The target was an ABM domain-containing protein from bacteria.

Target sequence: MSKVSMVGKITCKDGQGDAMEAVFADMVAACKDESGLEIYSYHRGDNNTYWFFALMTNQEAMKGHGQNDAMKQAMAAFGSVMAAPPEMHVTTPVVANGFDC

Starting binder sequence: GPKRIRSIRVDVEDEDGDDEVYVTFSANDESGILLIFAWNPSRGENFGQEILTDDDYEYVEADVAGFRIVVEYDDDDETATVTVTVKR

Predicted starting complex, target first:
């Protein structure tokens, strides 16, 4: 009965960091009412990289996230600011402080 | 369980030149989640993602970033056919 998580890396075009972070804000806002989305965070790294973590209560919550049309609309804007294909992985949390696995 | 395809790259030729289209899958067998995304860097607005929870691993279809993606898995032959159609 483990939760479901995603981890990922998004690389931004030089000079487009403000635009990229605006897309992240729209994504997070589009998902604010997803009750099964327990953690959703985007993080600024070095060298135009961004990293994210998402934590879903279960498989059904992940399905609901994928069917969220507002999120899909916000996500389309990534295409003009990304410098490389994103790396994204569906994962199973195994041990943590701060949330229950 | 069923085998999962991790990624393919599809080269798309158009009237102005060659494009690269990236179609990637990320699968987690324990949760039964398949993440599909597609991106055409030449067009900017052609990025999308689908998240599937799949009770039927023999046939998967999604519309992602203006592409129709169909995966047909044959467990007996341990093969998968991936069809990527550019929508017009």
């Amino acid at each position: 009965m483990s939760k479901v998580s995603m981890v990922g890396k998004i690389t931004c075009k030089d000079g487009q960091g403000d635009a990229m972070e605006a897309v992240f804000a729209d994504m997070v806002a589009a998902c604010k009412d997803e009750s099964g989305l327990e953690i959703y965070s985007y993080h600024r790294g070095d060298n135009n990289t961004y990293w994210f973590f998402a934590l879903m209560t279960n498989q059904e919550a992940m399905k609901g996230h994928g069917q969220n049309d507002a999120m899909k609309q916000a996500m389309a804007a990534f295409g003009s600011v990304m410098a490389a294909p994103p790396e994204m992985h569906v994962t199973t949390p195994v041990v943590a402080n701060g949330f229950d696995c | 369980g069923p085998k999962r395809i991790r990624s393919i790259r599809v080269d798309v030729e158009d009237e102005d030149g060659d494009d690269e289209v990236y179609v990637t899958f990320s699968a987690n067998d324990e949760s039964g989640i398949l993440l599909i995304f597609a991106w055409n860097p030449s067009r900017g607005e052609n990025f999308g993602q689908e998240i599937l929870t799949d009770d039927d691993y023999e046939y998967v279809e999604a519309d992602v970033a203006g592409f129709r993606i169909v995966v047909e898995y044959d467990d007996d032959d341990e093969t998968a056919t991936v069809t990527v159609t550019v929508k017009r």

All structures and outcomes described here were predicted by computation, and none was measured in an experiment.

With Ile33Met + Phe37Asn, the binder's predicted engagement with the target was enhanced. On the binder's third strand, Met33 kept isoleucine's contacts with target Gln59, Met62 and Val90 but lost Val4. Phe37 had rested against target Pro86 and Met88, whereas Asn37 only grazed Met88. These losses did not explain the gain, but the design became the template.

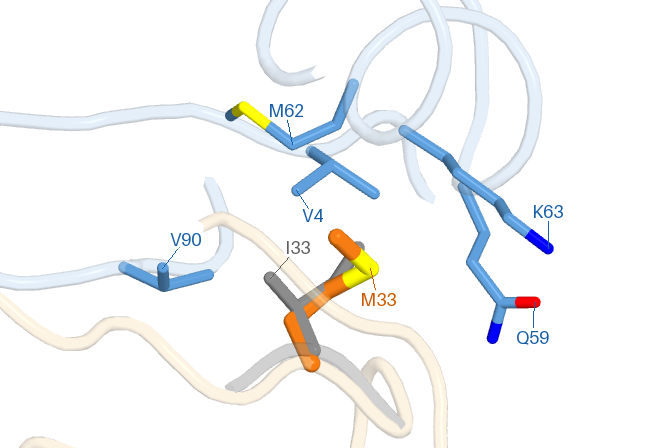
Ile33Met near target Val4, Gln59, Met62 and Val90, with the old side chain gray, the new one orange and target residues blue. These views use one predicted model apiece and draw its polar contacts as dashes; the text goes by what most predictions agree on, which may be fewer bonds.

Gly32Ala + Met33Phe + Ile51Val greatly hindered modelled binding. Phe33 reached target Met6 and Met88, while Val51, on the fourth strand, left target Met62 for Met75. The binder shifted, and its Asn28 and Glu30 lost hold of target Val90 and Thr92. The new hydrophobic contacts may have come at the expense of these anchors.

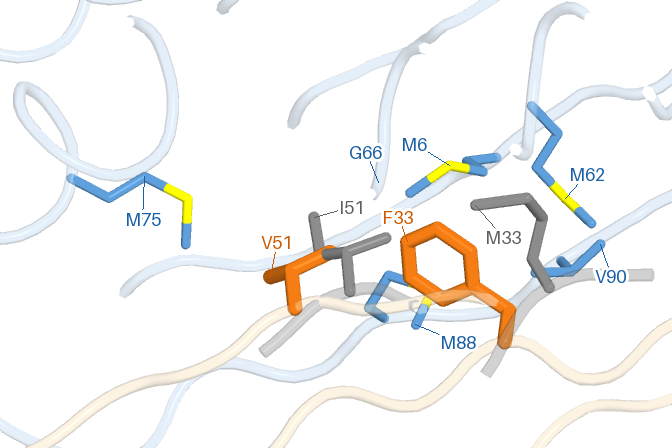
Met33Phe + Ile51Val near target Met6, Met62, Met75 and Met88, with the old binder laid onto the new pose.

According to the prediction, the Trp39Leu + Glu45Asn variant bound far worse than the template. Trp39, on the third strand, had hydrogen-bonded to the backbone of target Gly79 and covered Met82, Ala84 and Pro85, while Glu45 had formed a salt bridge with target Lys13. The variant could not be placed reliably, perhaps because leucine lacks both the broad ring and the hydrogen-bond donor of tryptophan.

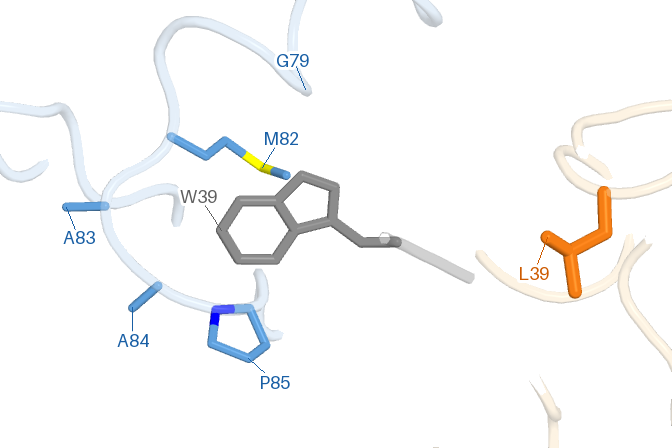
Trp39Leu near target Gly79, Met82 and Pro85, with the variant laid onto the template's pose.

Per the model, Arg9Lys + Trp39Ile + Gln49Tyr probably lowered affinity. Ile39 retained target Met82 and Pro85 but lost the Gly79 hydrogen bond, and Lys9 gave up arginine's contact with target Pro85. Tyr49 added packing against target Gly66 and Met71, apparently too little to compensate.

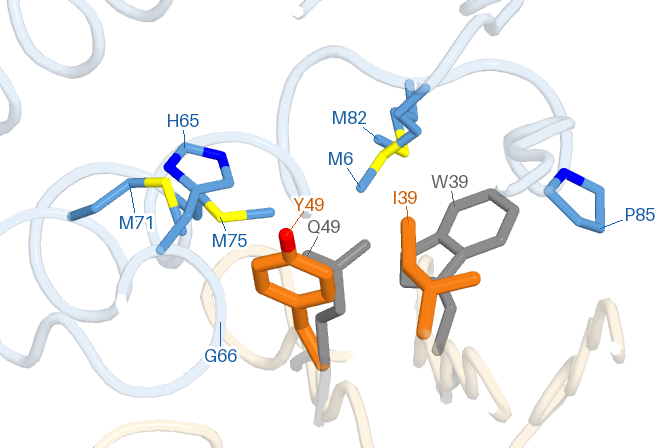
Trp39Ile + Gln49Tyr near target Gly66, Met71, Met75, Met82 and Pro85.

When the binder took on Asn37Phe + Glu50Trp, its expected engagement was severely impaired. Trp50 removed the charge that had paired with target Lys72, and no dependable arrangement of the complex emerged. Two added aromatic rings may have been hard to accommodate, although Phe37 had fitted in the starting binder.

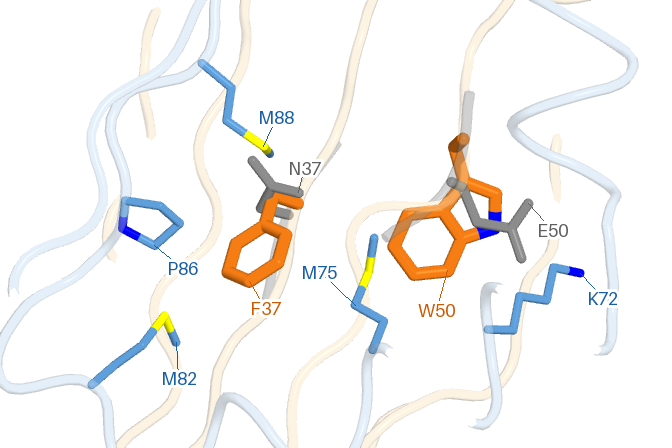
Asn37Phe + Glu50Trp near target Lys72, Pro86 and Met88.

For this binder, Asp18Arg + Met33Ile + Glu45Asp was roughly neutral for predicted binding. Loop residue 18 made no lasting target contact in either form, and Ile33 touched the same residues as methionine. The shorter Asp45 lost the salt bridge to target Lys13. As the binder shifted, its Phe47 lost packing while its Ser26 and Asn46 gained hydrogen bonds, possibly an even trade. The template was retained.

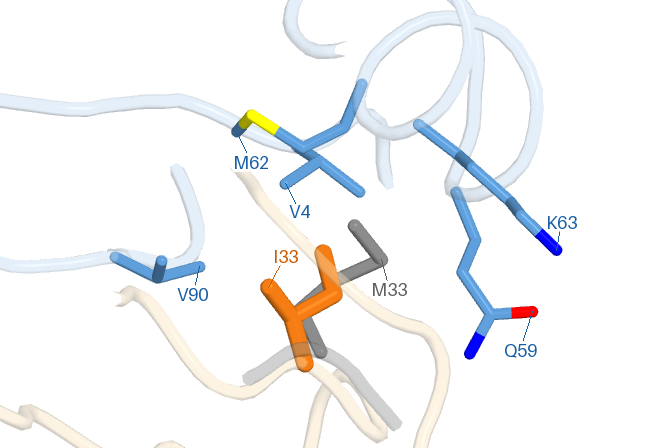
Met33Ile near target Gln59, Met62 and Val90.

The Met33Tyr + Trp39Phe variant was predicted to bind worse than the template. Tyr33 added contact with target Val4. Phe39 still lay against target Gly79, Met82 and Ala84 but lost Pro85 and the hydrogen bond, suggesting that an aromatic ring alone could not replace tryptophan.

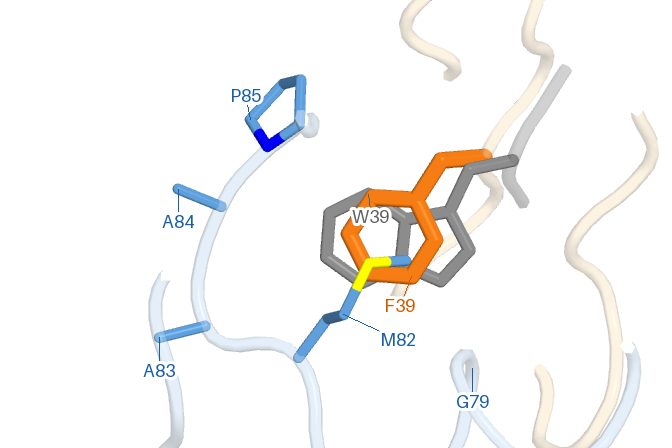
Trp39Phe near target Gly79, Met82, Ala84 and Pro85.

In the model, Gly32Leu + Asn37Leu + Phe47Met lowered affinity sharply. Phe47, on the fourth strand, had nestled among target Met75, Phe78, Met82 and Pro86, whereas Met47 made no stable contact. Leu37 reached target Pro85 and Pro86 and Leu32 brushed target Met62, but the binder moved and lost hydrogen bonds to target Val90 and Gln59. A flat ring may suit the hydrophobic patch better than a flexible chain, though bulk at position 32 could also have contributed.

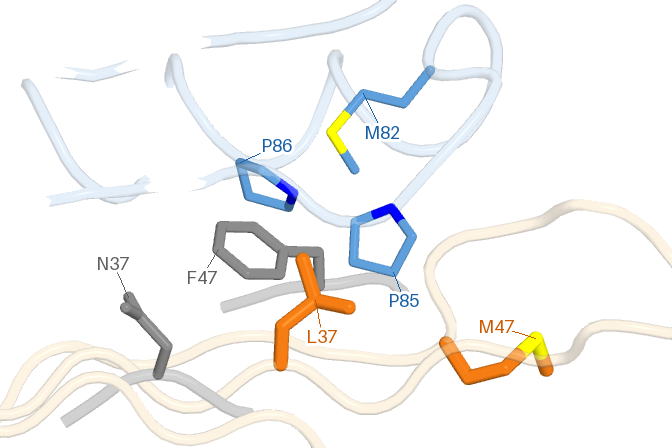
Phe47Met + Asn37Leu near target Met82, Pro85 and Pro86, with the old binder laid onto the new pose.

With Tyr22Asp + Phe25Val, computed engagement was enhanced. On the second strand, Asp22 touched target Pro85 as tyrosine had, and residue 25 had no consistent target contact before or after. The benefit may have been indirect, since binder Ser26 gained a hydrogen bond to target His89 and binder Asp56 a salt bridge to target Lys63. Both substitutions were carried forward.

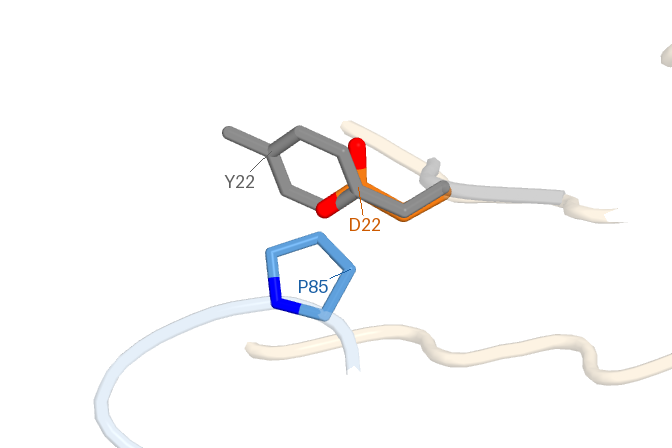
Tyr22Asp beside target Pro85.

Ser26Asn + Ser31Met + Leu35Phe hindered predicted binding. Asn26 lost the hydrogen bond to target His89, and Phe35 exchanged leucine's contacts with target Met88 and His89 for Met62. In the loop, Met31 added packing against target Val4, Val90 and Thr92, which apparently did not offset the looser hold on the target strand.

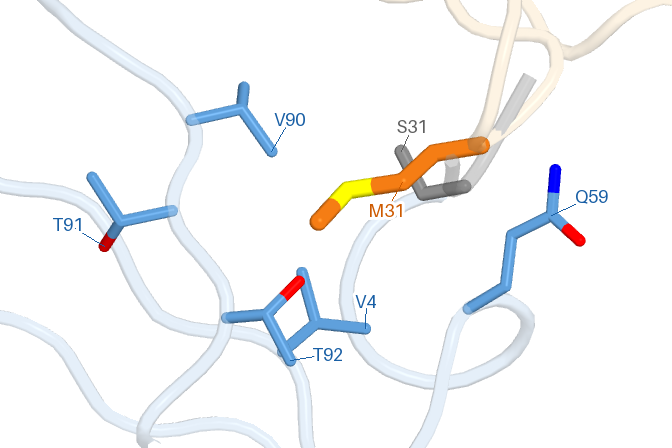
Ser31Met near target Val4, Gln59, Val90 and Thr92.

According to the prediction, the Asn37Asp + Glu45Thr variant bound far worse than the template and had no reliable placement. Both original residues had only skimmed the target in this template, so their contacts explained little. A negative charge at position 37 may have been costly beside the target's nonpolar Pro86 and Met88.

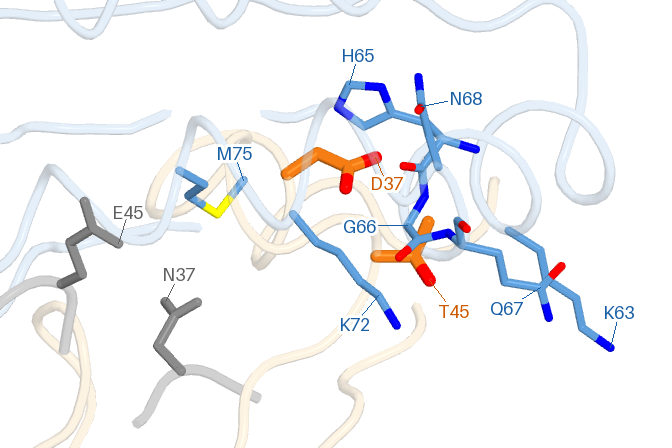
Glu45Thr + Asn37Asp laid onto the template's pose, with target Lys63, His65, Lys72 and Met75 drawn.

Per the model, Trp39Tyr + Asp56Asn probably reduced affinity. Tyr39 kept much of tryptophan's packing but lost target Gly79, hydrogen-bonding to the Met82 backbone instead. The uncharged Asn56 lost its loop's salt bridge to target Lys63. Either substitution could have caused the decline.

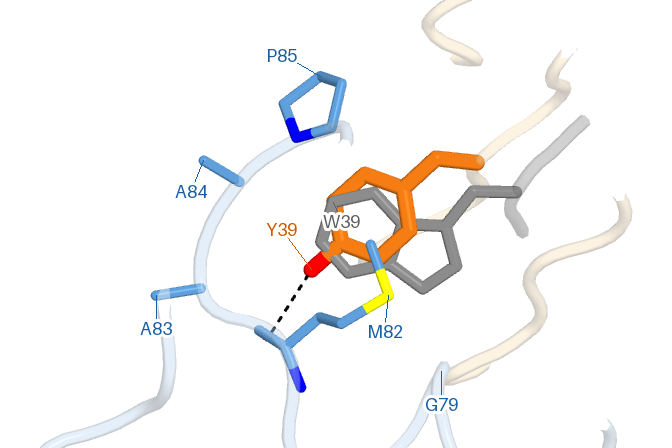
Trp39Tyr near target Gly79, Met82, Ala84 and Pro85.

When the binder took on Ser31Asn + Met33Ile + Asn37Thr, its expected engagement improved. Asn31 kept the backbone hydrogen bond to target Gln59 and added a hydrogen bond to Thr92 and packing against Val4. Ile33 retained target Met62 and Val90, and Thr37 settled against target Pro86. Asparagine's longer polar reach and threonine's methyl group plausibly suited these sites, though neither was tested alone. This design became the template.

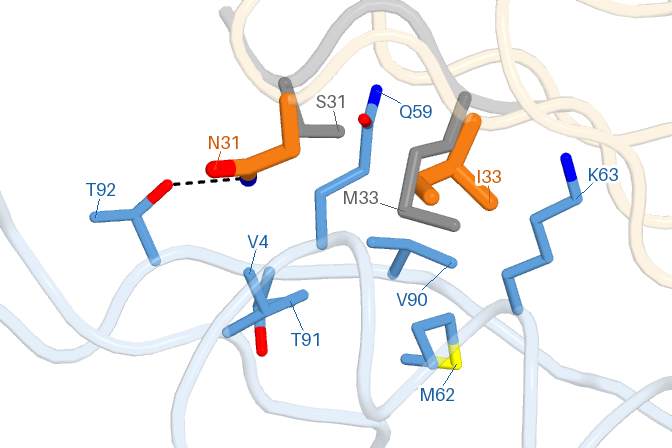
Met33Ile + Ser31Asn near target Val4, Gln59, Met62, Val90 and Thr92.

Gly32His + Thr37Phe + Trp39Met strongly hindered modelled binding. His32 preserved the backbone hydrogen bond to target Gln59, and Phe37 added contact with target Met88. Met39, however, lost target Gly79 and Ala83, including the hydrogen bond, which again pointed to a need for tryptophan without isolating it.

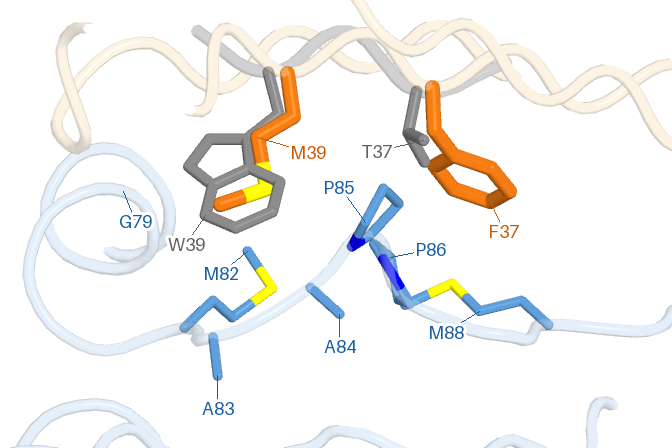
Trp39Met + Thr37Phe near target Gly79, Ala83, Pro86 and Met88.

The Gly1Asp + Glu45Asp variant was predicted to bind much like the template, which was kept. Residue 1 had no stable target contact in either form. Asp45 lost the salt bridge to target Lys13 and only grazed Ala76, Gly79 and Ser80, suggesting that this ion pair was dispensable.

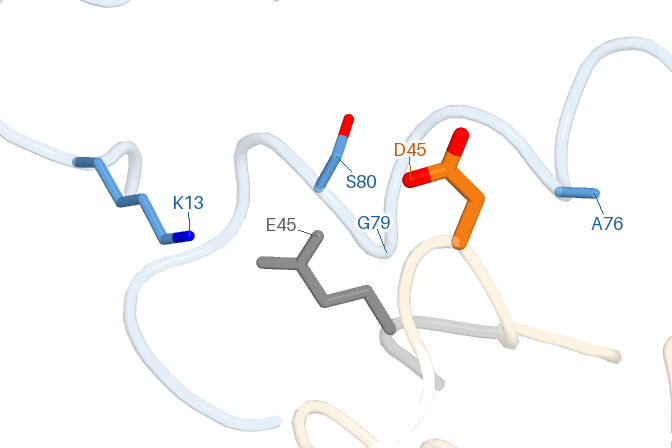
Glu45Asp near target Lys13, Ala76, Gly79 and Ser80.

Per the model, Glu50Leu + Arg68Asp probably left affinity about the same, and the design was not adopted. Leu50 lost the salt bridge to target Lys72, while residue 68 engaged the target in neither form. Ion pairs often contribute little when water competes for their charges, as may have happened here.

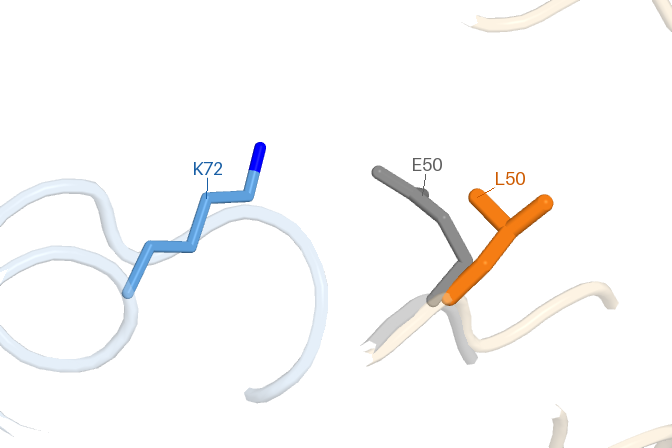
Glu50Leu near target Lys72.

The best design overall carried Tyr22Asp + Phe25Val + Ser31Asn + Phe37Thr, with position 33 back at isoleucine. It was predicted to bind far better than the starting binder, with a confidently modelled interface.

Final binder sequence: GPKRIRSIRVDVEDEDGDDEVDVTVSANDENGILLITAWNPSRGENFGQEILTDDDYEYVEADVAGFRIVVEYDDDDETATVTVTVKR

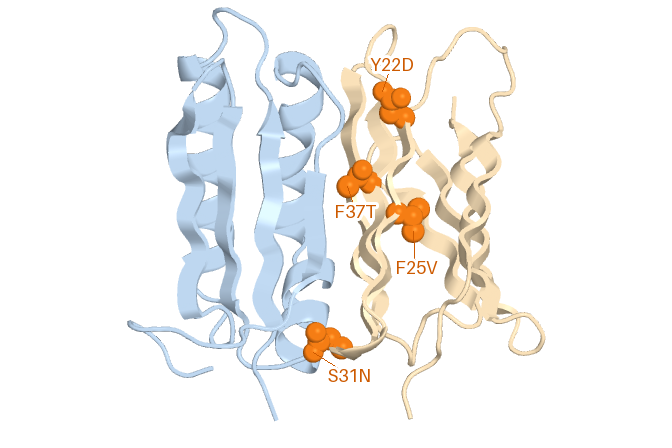
The final complex, with the target pale blue, the binder pale orange and side chains that differ from the start as orange spheres.

Taken together, the predictions favored tryptophan at binder position 39, where it hydrogen-bonded to target Gly79 and covered the loop from Met82 to Pro85. Every design that replaced it fared worse, although each carried other substitutions. They also favored Phe47 against the hydrophobic patch around target Phe78, and medium-sized nonpolar side chains (Ile or Met33, Leu35 and Ile51) over target Met6, Met62, Met88 and Val90. Around this core, the preferred binder had a small, uncharged residue at 37, hydrogen-bonding residues at 28, 30 and 31 facing target Val90 and Thr92, and an acidic loop beside target Lys63. Salt bridges to target Lys13 and Lys72 appeared optional. On the evidence of combined substitutions, the predictions disfavored enlarging binder Gly32, placing aromatic rings at 33 or 35, and putting bulk or negative charge at 37.